# Editing an antibody Fv against a DUF6894 domain

The surface covered by the binder centred on an alanine-rich helix and extended to the acidic loop before it, nearby strands and both ends of the chain. It belonged to a DUF6894 domain-containing protein from Hyphomicrobiales. Every structure and binding outcome here was computed, and none was measured.

Target: MPRYFLHIRDRDGFTEDAEGAEFEGLAQAVAAAIVGARDILAEQIEEGRPLDGDRIEICDEGGALVETVRFADIVEIKPSFRRY

Starting design: VH: QVQLLESGGKLVKPGGSLRLSCAASGFTFDDYSMIWIRQAPGKGLEWISYISSDDDKTIYADSLMGRFTISRDNAKNSLYLQMNSLRTEDTAVYYCARDYYLSYGGRLTAFGFDHWGQGTLVTVSS VL: DIVMTQSPLSLPVTPGEPASISCRSSQSNRKKRFYTLLEWYLQKPGQSPQLLIYLTLDRASGVPDRFSGSGSGTDFTLKISRVEAEDAGVYYCMQLFDMKYTFGGGTKVEIK

Co-folded model of the target and the binder:
């Protein structure tokens, strides 16, 4: 199972995810990043902090950036069933 | 329209073997990861095994101690569970389930077991 | 290894009243708690389980809005704002982390 590292980046710095976790694939790592971003956003709203480019950067075992989950995009995510 | 139907559950003696099947219809089977979950009579749900759609990667609950093998035949839209060295504690209803994908921000993500079969009863009598 | 502890084990509820079910993960690593996938399932009497909530708070298709999920880290809650007779059954939380699927022990909701 591939291992991904979910780093937190904001204008004040970089919080490394040194351990990472195993995921089925990138899609599952993105789901985990969405949950993590929601938790951080909830804390930031309570403290009155603005959303200022904060994001979770998903890296593979080689250190390559493979995906970015921007906190600003989280408010636009809605679960949906496809209806045609 | 999505349907999962387990079969093969029956009474077996301890130490015996049994193969369960799960027939899938109403969706593109080879796009989905598949799961076995069991429930002993009067007890809770227990995850058994996982199989990926893409790489045939498999994961098992540690409690199985290598006695079970998950497999799939994408040409037949079928999922299997081979159970060996059966014990009385393996008595349960066995469910198959598929892993669900949703689009978040234009990306596919994997979530939850959105469809389950009706289950098949395996009884291991001492 | 992770243990998911549900509370209460049994919950008798009067129709029309609210219900609240707790689920706690034994996971100790604080960073790993932010990457946990948490779901809720309902098994009605004589039926297969059905997905209610995924990603801690998102309702599955067809699930009424009286169901809501909340929580973060290790502590999660499922709330039913006004219990109906059809809500009777056993509720399970499930955590997925590091490719390990762990169900809670279940909470039996009974209509009085």
């Amino acid at each position: 199972m591939p291992r991904y590292f979910l780093h937190i980046r904001d204008r004040d710095g970089f919080t490394e995810d040194a351990e990472g976790a195993e995921f089925e694939g990138l899609a599952q790592a993105v789901a985990a990043a969405i949950v993590g971003a929601r938790d951080i956003l909830a804390e930031q709203i309570e403290e009155g902090r603005p959303l200022d480019g904060d994001r979770i950067e998903i890296c593979d075992e080689g250190g390559a950036l493979v995906e970015t989950v921007r906190f600003a995009d989280i408010v636009e995510i809605k679960p949906s069933f496809r209806r045609y | 329209q999505v349907q999962l139907l387990e079969s093969g559950g029956k009474l077996v003696k301890p130490g015996g073997s049994l193969r369960l099947s799960c027939a899938a219809s109403g969706f593109t089977f080879d796009d989905y990861s598949m799961i076995w979950i069991r429930q002993a009579p009067g007890k809770g749900l227990e995850w058994i095994s996982y199989i990926s759609s893409d790489d045939d990667k498999t994961i098992y609950a540690d409690s199985l101690m290598g006695r079970f093998t998950i497999s799939r035949d994408n040409a037949k839209n079928s999922l299997y569970l081979q159970m060996n060295s059966l014990r009385t504690e393996d008595t349960a209803v066995y469910y198959c389930a598929r892993d669900y994908y949703l689009s978040y921000g234009g990306r596919l993500t994997a979530f939850g077991f959105d469809h389950w079969g009706q289950g098949t009863l395996v009884t291991v009598s001492s | 290894d992770i243990v998911m502890t549900q509370s209460p084990l049994s919950l008798p509820v009067t129709p029309g009243e609210p219900a609240s079910i707790s689920c706690r993960s034994s996971q100790s690593n604080r960073k790993k708690r932010f990457y946990t996938l948490l779901e809720w399932y309902l098994q009605k009497p004589g039926q297969s389980p059905q997905l209610l909530i995924y990603l801690t708070l998102d309702r599955a298709s067809g699930v009424p809005d009286r169901f809501s999920g909340s929580g973060s880290g290790t502590d999660f809650t499922l709330k039913i704002s006004r219990v109906e007779a059809e809500d009777a059954g056993v509720y399970y939380c499930m955590q997925l982390f590091d490719m390990k699927y762990t169900f809670g022990g279940g909470t039996k909701v009974e209509i009085k």

H: and L: mark the binder's heavy and light chains, and target residues carry no prefix. Numbering is sequential along each chain and follows no antibody scheme. Each candidate was made from the incumbent, the best design so far, and compared with it.

## Candidate 1: L:D58F

L:D58, in CDR-L2, formed a salt bridge with R38 on the target helix. Following L:D58F, the Fv was predicted to bind much more weakly, and the starting design stayed. No reliable bound arrangement emerged. Phenylalanine probably could not replace the charge pairing with arginine.

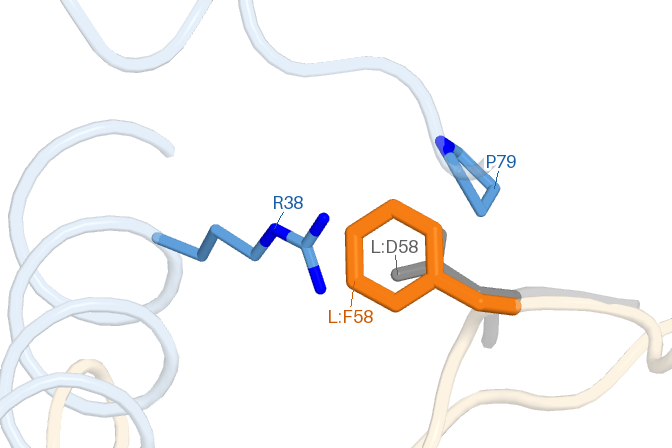
L:D58F near R38 and P79, laid onto the incumbent's pose, with the old side chain gray, the new one orange and target residues blue. The close-ups each come from a single predicted structure, whose polar contacts are dashed; the text goes by what most predictions agree on, which may be fewer bonds.

## Candidate 2: H:R107Y/L:L55Y/L:S61K

H:R107, in CDR-H3, lay against E67 and formed a salt bridge with it. In CDR-L2, L:L55 rested on A31 and V35, and L:S61 on F81. Under these edits, the modelled interface became far weaker, and the set was dropped. The Fv could not be placed with confidence. Tyrosine may have crowded the helix at L:55, but any of the edits could have been responsible.

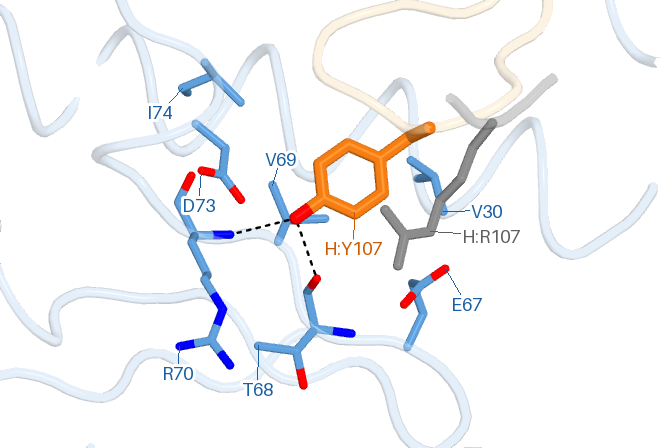
H:R107Y with target residues including V30, E67, V69 and D73.

## Candidate 3: H:R107Y/L:D98N

H:R107 was again paired with E67. L:D98, in CDR-L3, formed a salt bridge with R3 and hydrogen-bonded to the backbone of E22, close to that residue's negative charge. With both edits made, predicted recognition improved, and this became the incumbent.

H:Y107 lay against V30 and V69, nonpolar partners suited to a ring. L:N98 kept the backbone hydrogen bond while shedding both the R3 bridge and the like-charge pairing. Either edit could have supplied the gain, and the tyrosine now seemed an unlikely sole cause of candidate 2's result.

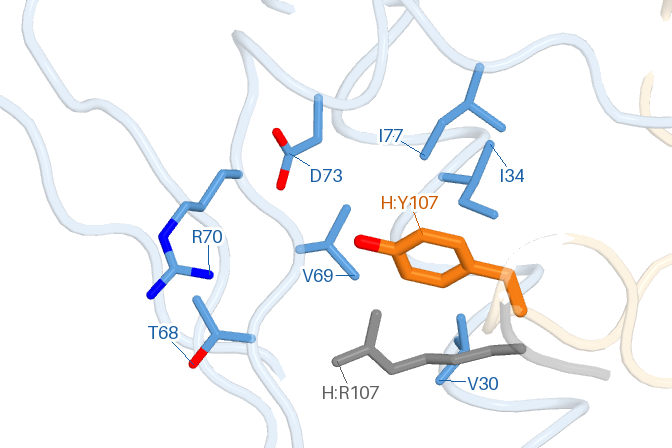
H:R107Y with target residues including V30, I34, V69 and D73.

## Candidate 4: L:D58F

L:D58 still paired with R38 in the new incumbent. Following L:D58F, computed binding was again far weaker, and the aspartate stayed. The placement was once more uncertain, suggesting that the two adopted edits could not compensate for losing this bridge.

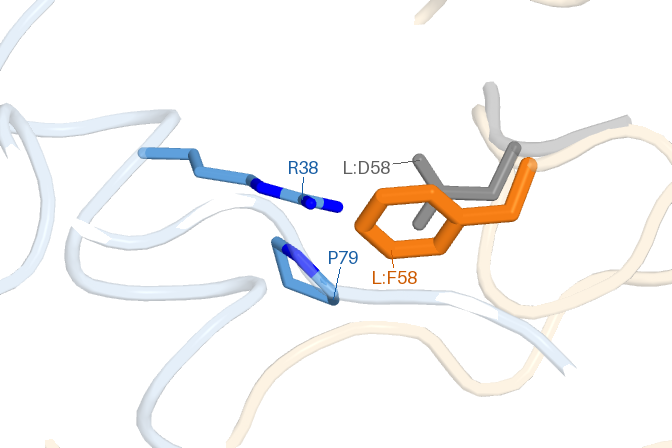
L:D58F near R38 and P79, laid onto the incumbent's pose.

## Candidate 5: L:N98R/L:M99Y

L:N98 hydrogen-bonded to the E22 backbone, and L:M99 lay across M1, E22, F23 and E24. Under this pair, the predicted interface became much weaker, and neither edit was kept. No dependable complex was obtained. Arginine may have been repelled by R3, or rigid tyrosine may have fitted poorly where methionine could bend.

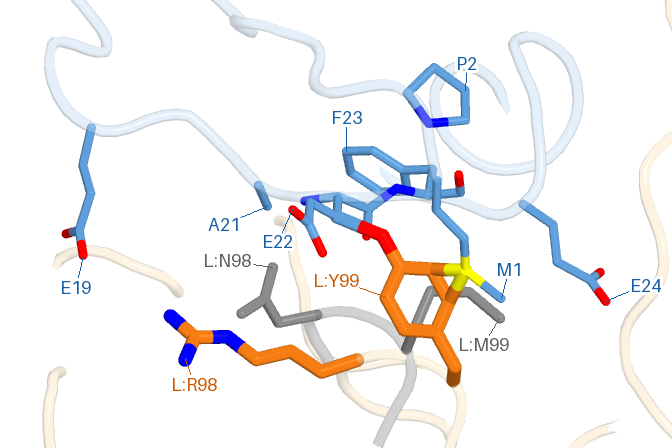
L:N98R/L:M99Y with target residues including M1, E22, F23 and E24.

## Candidate 6: H:Y50F

H:Y50, in CDR-H2, touched M1 and E24 and hydrogen-bonded to E24. With H:Y50F, modelled recognition continued about unaltered, so the incumbent stood. Phenylalanine kept both nonpolar contacts without the hydrogen bond, while L:R33 lost its contact with D39. The hydroxyl apparently contributed little.

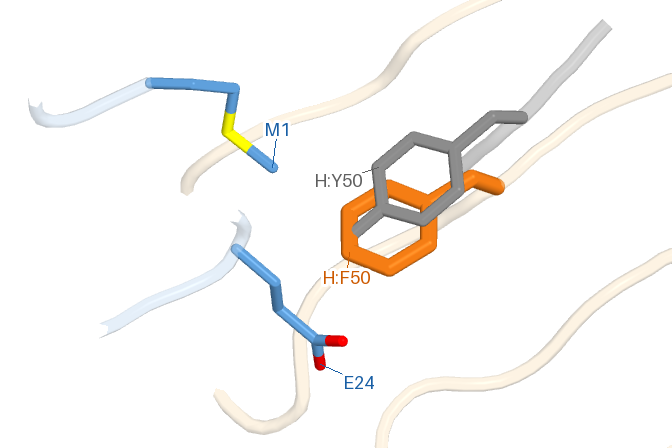
H:Y50F beside M1 and E24.

## Candidate 7: L:Y54D

L:Y54, a framework residue just before CDR-L2, rested against F81 in the target's tail. Following L:Y54D, the Fv was expected to bind more weakly, and the tyrosine was retained. Aspartate found no lasting partner, and the L:R33 contact with D39 disappeared. A short, charged side chain was probably a poor neighbour for the F81 ring.

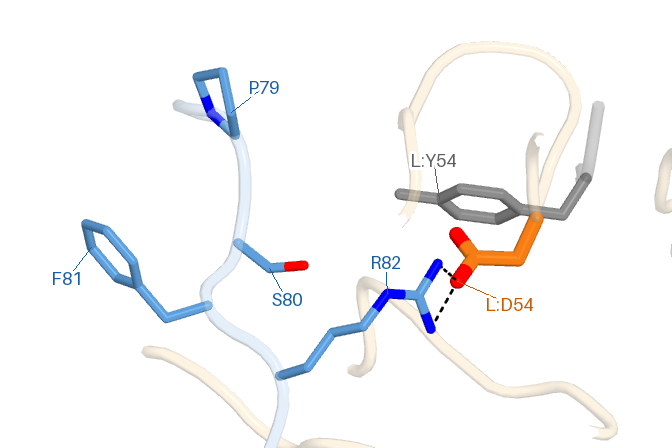
L:Y54D with P79, S80, F81 and R82.

## Candidate 8: L:T56V/L:D58L

In CDR-L2, L:T56 grazed V35 and L:D58 paired with R38. Under these edits, the computed interface became far weaker, and both were discarded. The model gave no trustworthy placement. Leucine, like phenylalanine, removed the charge opposite R38, making it the likelier cause, although this pair did not isolate it.

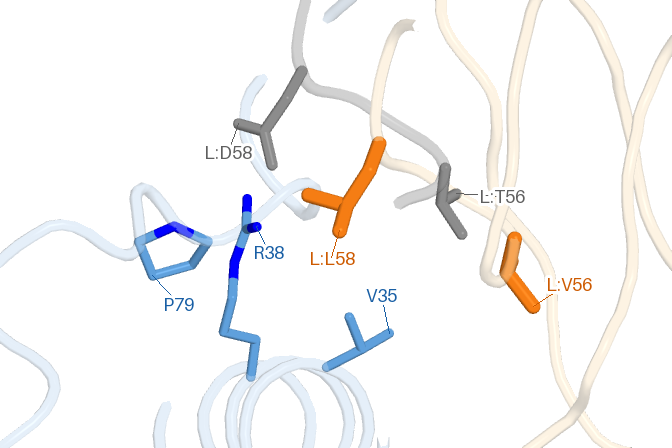
L:T56V/L:D58L with V35, R38 and P79.

## Candidate 9: H:A110P

H:A110, in CDR-H3, had no persistent contact with the target. With H:A110P, predicted recognition deteriorated, and the alanine stayed. Proline did reach A27, Q28 and A31, so the contacts did not explain the loss. Its ring may have constrained the loop, and it also removed a backbone NH able to donate a hydrogen bond.

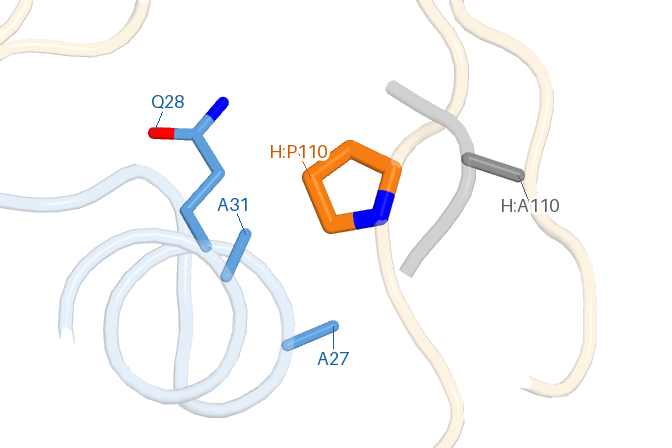
H:A110P near A27, Q28 and A31, with the old binder laid onto the new pose.

## Candidate 10: L:R33Q

L:R33, in CDR-L1, lay against D39 and formed a salt bridge with it. Following L:R33Q, the Fv was predicted to bind about as strongly as before, and the edit was not adopted. Glutamine made no sustained contact. This bridge thus seemed dispensable, unlike the one to R38.

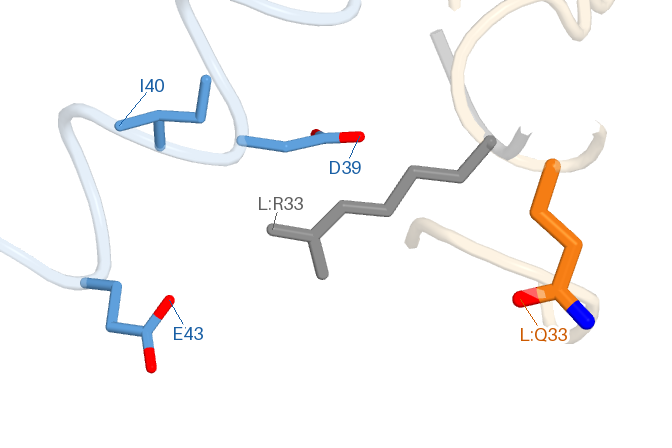
L:R33Q with D39, I40 and E43.

## Candidate 11: L:Y35S/L:M99I

L:Y35, in CDR-L1, touched L6, D17, G20, A21 and F23 and hydrogen-bonded to D17. L:M99 spanned M1 and E22 through E24. Under these edits, the modelled interface became weaker, and the incumbent remained.

Serine lost hold of the target, while isoleucine kept the methionine's partners except E24. Elsewhere, H:K57 and H:A110 gained hydrogen bonds to the target backbone and H:T109 reached I34, but H:S33 lost E24 and H:Y50 lost M1. Vacating the tyrosine's broad site was plausibly the larger cost, though it was not tested alone.

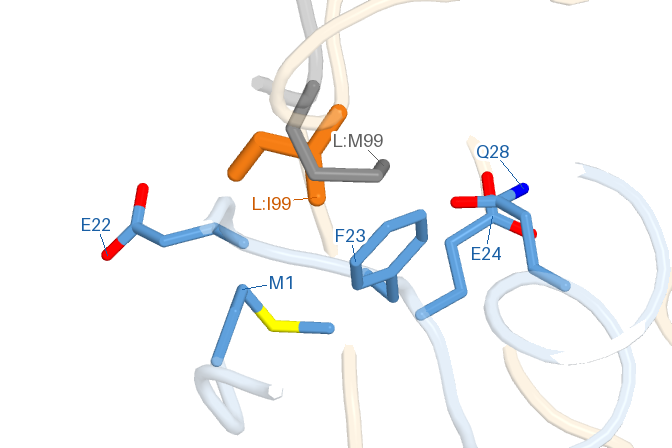
L:M99I with M1, E22, F23, E24 and Q28.

## Candidate 12: H:Y100G/L:Y54I

H:Y100, in CDR-H3, had no stable contact in the incumbent, and L:Y54 rested on F81. With both replaced, expected recognition stayed about level, and neither edit was kept. Glycine remained out of contact, isoleucine only brushed F81, and H:A110 gained a backbone hydrogen bond with A27. L:54 seemed to tolerate a nonpolar replacement better than aspartate, although the glycine could have masked a cost.

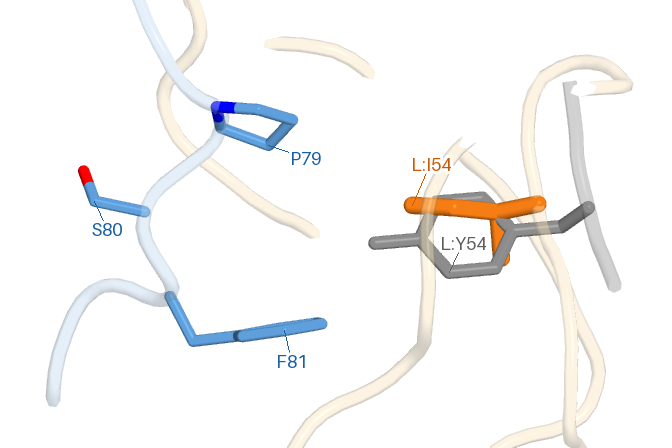
L:Y54I with P79, S80 and F81.

## Candidate 13: H:L102F/H:F111M

In CDR-H3, H:L102 lightly touched R82, and H:F111 just reached A31. Following these edits, computed binding was weaker, and both were dropped. Neither new residue held a contact, although H:T109 gained one with I34. Such marginal losses explained little, and the original side chains may have helped shape the loop.

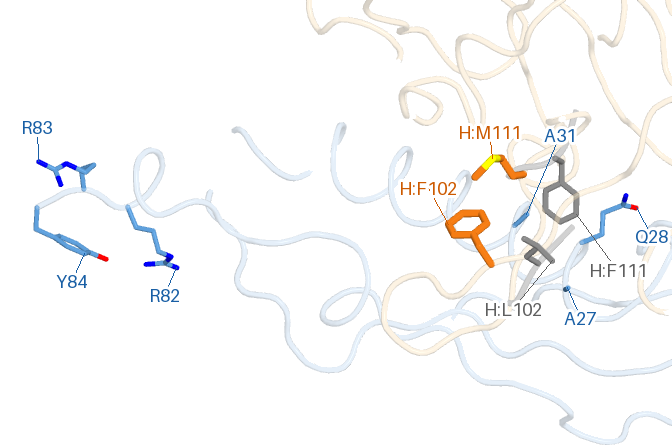
H:L102F/H:F111M with target residues including Q28, A31, R82 and Y84.

## Candidate 14: L:L57F/L:N98I

L:L57, in CDR-L2, lay against R38, and L:N98 hydrogen-bonded to the E22 backbone. Under this pair, the predicted interface became much weaker, and the incumbent stood. The bound arrangement was too uncertain to read. Isoleucine could not make the side-chain hydrogen bond, and phenylalanine may have disturbed R38, but their effects could not be separated.

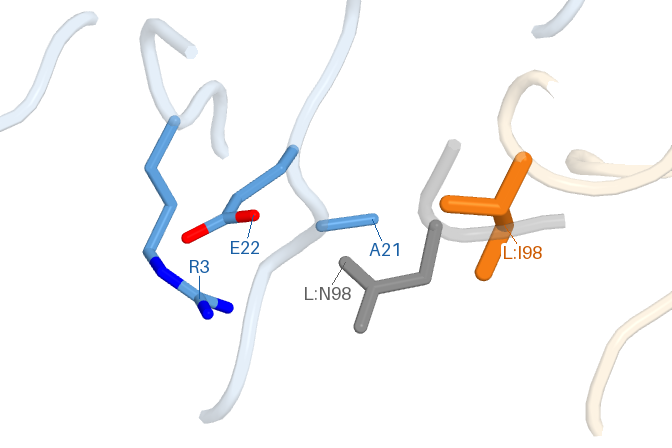
L:N98I with R3, A21 and E22.

## Candidate 15: H:T109V

H:T109, in CDR-H3, had no consistent partner on the target. With H:T109V, modelled recognition improved, and this became the incumbent.

Valine settled against V30 and A31. Its neighbour H:A110 gained contacts with A27 and Q28, including a backbone-to-backbone hydrogen bond with A27, while the H:S33 bond to E24 and the L:K32 bridge to E19 were lost. Swapping a hydroxyl for a methyl at nearly the same size probably seated the loop better on the nonpolar helix face.

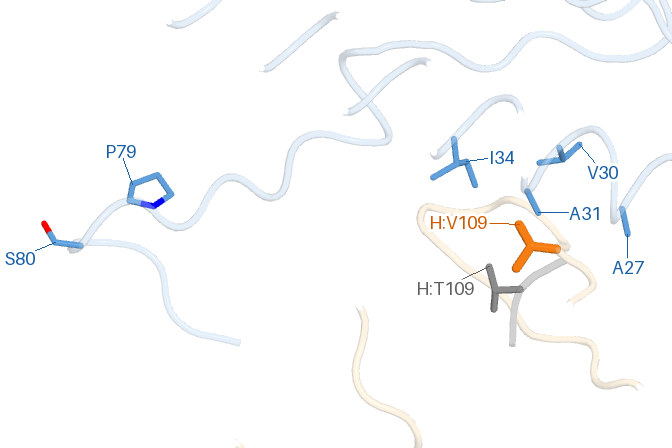
H:T109V with target residues including A27, V30, A31 and I34.

## Candidate 16: H:D30S/H:Y100G/L:A60F

H:D30 in CDR-H1, H:Y100 in CDR-H3 and L:A60 in CDR-L2 all lacked lasting contacts. Following these edits, the Fv was predicted to bind more strongly, and all were carried forward.

L:F60 met F81, while the serine and glycine stayed out of contact. H:Y104 lost its nonpolar contact with R38, H:V109 left V30, and the L:R33 bridge to D39 broke. The aromatic pairing was a plausible source of the gain, but indirect effects of the heavy-chain edits could not be excluded.

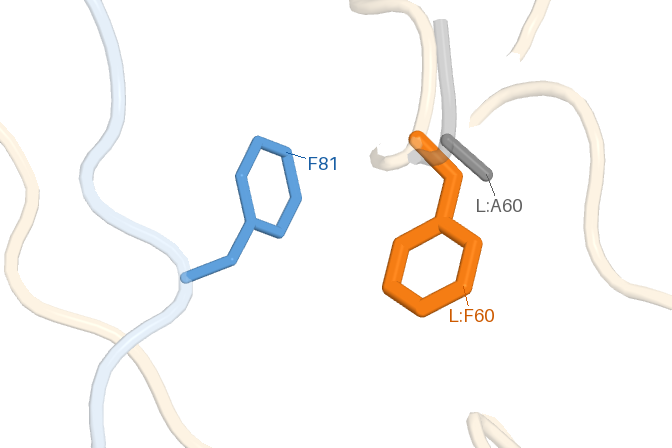
L:A60F beside F81.

## Candidate 17: H:Y50R/L:R59Y

H:Y50 touched and hydrogen-bonded to E24, and L:R59, in CDR-L2, skimmed F81. Under these edits, the computed interface became weaker, and neither was adopted.

H:R50 stayed against E24 and formed a salt bridge with it, while L:Y59 found no partner. L:R33 gained a bridge to E43, but H:Y101 lost its hydrogen bond to E24, H:L108 left A27, and L:L57 left R38. The new charge pairs apparently did not repay these losses, though either edit could have caused them.

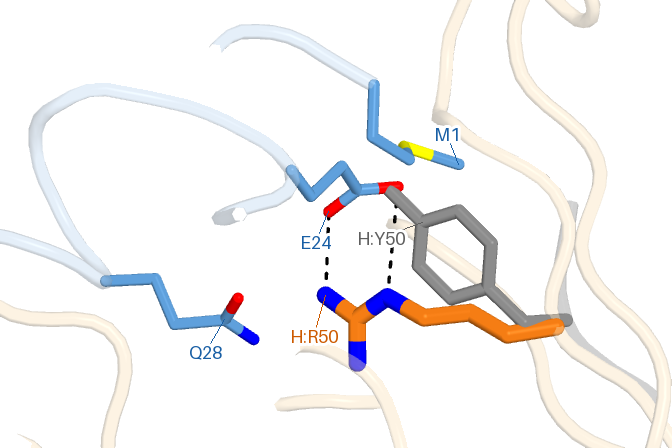
H:Y50R with M1, E24 and Q28.

## Candidate 18: L:N29D/L:T56V

L:N29, in CDR-L1, had no regular contact, and L:T56 grazed V35. With both edits made, predicted recognition was about unchanged, and the incumbent stayed. Valine made fuller contact with V35, while aspartate put a like charge near E19, so a gain and a penalty may have cancelled. The valine's acceptability here pointed further to L:D58L as the cause in candidate 8.

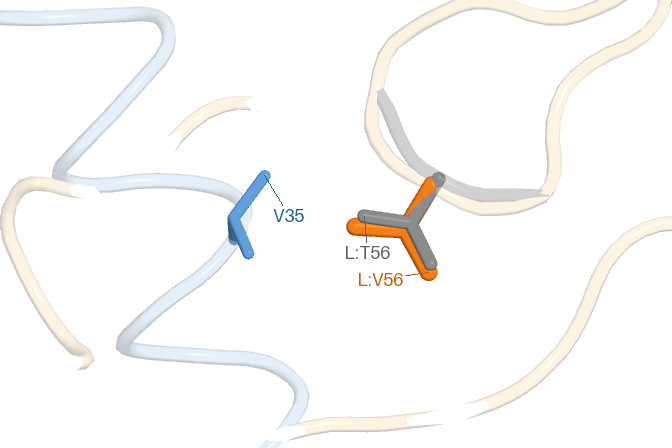
L:T56V beside V35.

## The final design

Candidate 16 was the best overall, carrying H:D30S/H:Y100G/H:R107Y/H:T109V/L:A60F/L:D98N. It was predicted to bind far better than the starting design, with moderate confidence in the modelled interface.

Final design: VH: QVQLLESGGKLVKPGGSLRLSCAASGFTFSDYSMIWIRQAPGKGLEWISYISSDDDKTIYADSLMGRFTISRDNAKNSLYLQMNSLRTEDTAVYYCARDGYLSYGGYLVAFGFDHWGQGTLVTVSS VL: DIVMTQSPLSLPVTPGEPASISCRSSQSNRKKRFYTLLEWYLQKPGQSPQLLIYLTLDRFSGVPDRFSGSGSGTDFTLKISRVEAEDAGVYYCMQLFNMKYTFGGGTKVEIK

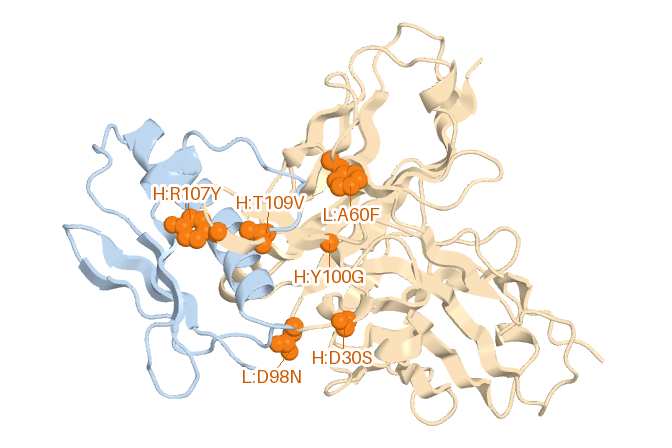
The whole final complex, with the target pale blue, the binder pale orange and side chains that differ from the start as orange spheres.

## What the target wanted

Along the helix, the predictions favored compact nonpolar side chains: H:V109 on A31, H:A110 against A27 and Q28, and the original L:L37 and L:L55. Proline at H:110 was disfavored despite its added contacts.

Aromatic residues suited the flanks. In the final model, H:Y107 lay on V30, E67 through V69 and D73, hydrogen-bonding to D73 and the T68 and R70 backbones. L:Y35 covered D17, G20, A21 and F23, while L:Y54 and L:F60 met F81. Evidence for H:Y107, L:Y35 and L:F60 came only from combined edits.

The clearest predicted requirement was aspartate at L:58 opposite R38, since every candidate that made this position nonpolar fared far worse. Beside E22, the predictions favored a small hydrogen-bonding side chain at L:98, preferably asparagine, with flexible methionine at L:99. They argued against aspartate at L:54 and, less certainly, arginine or isoleucine at L:98. Salt bridges mattered unevenly: those to D39, E19, E67 and R3 were all lost on the way to the best predicted design.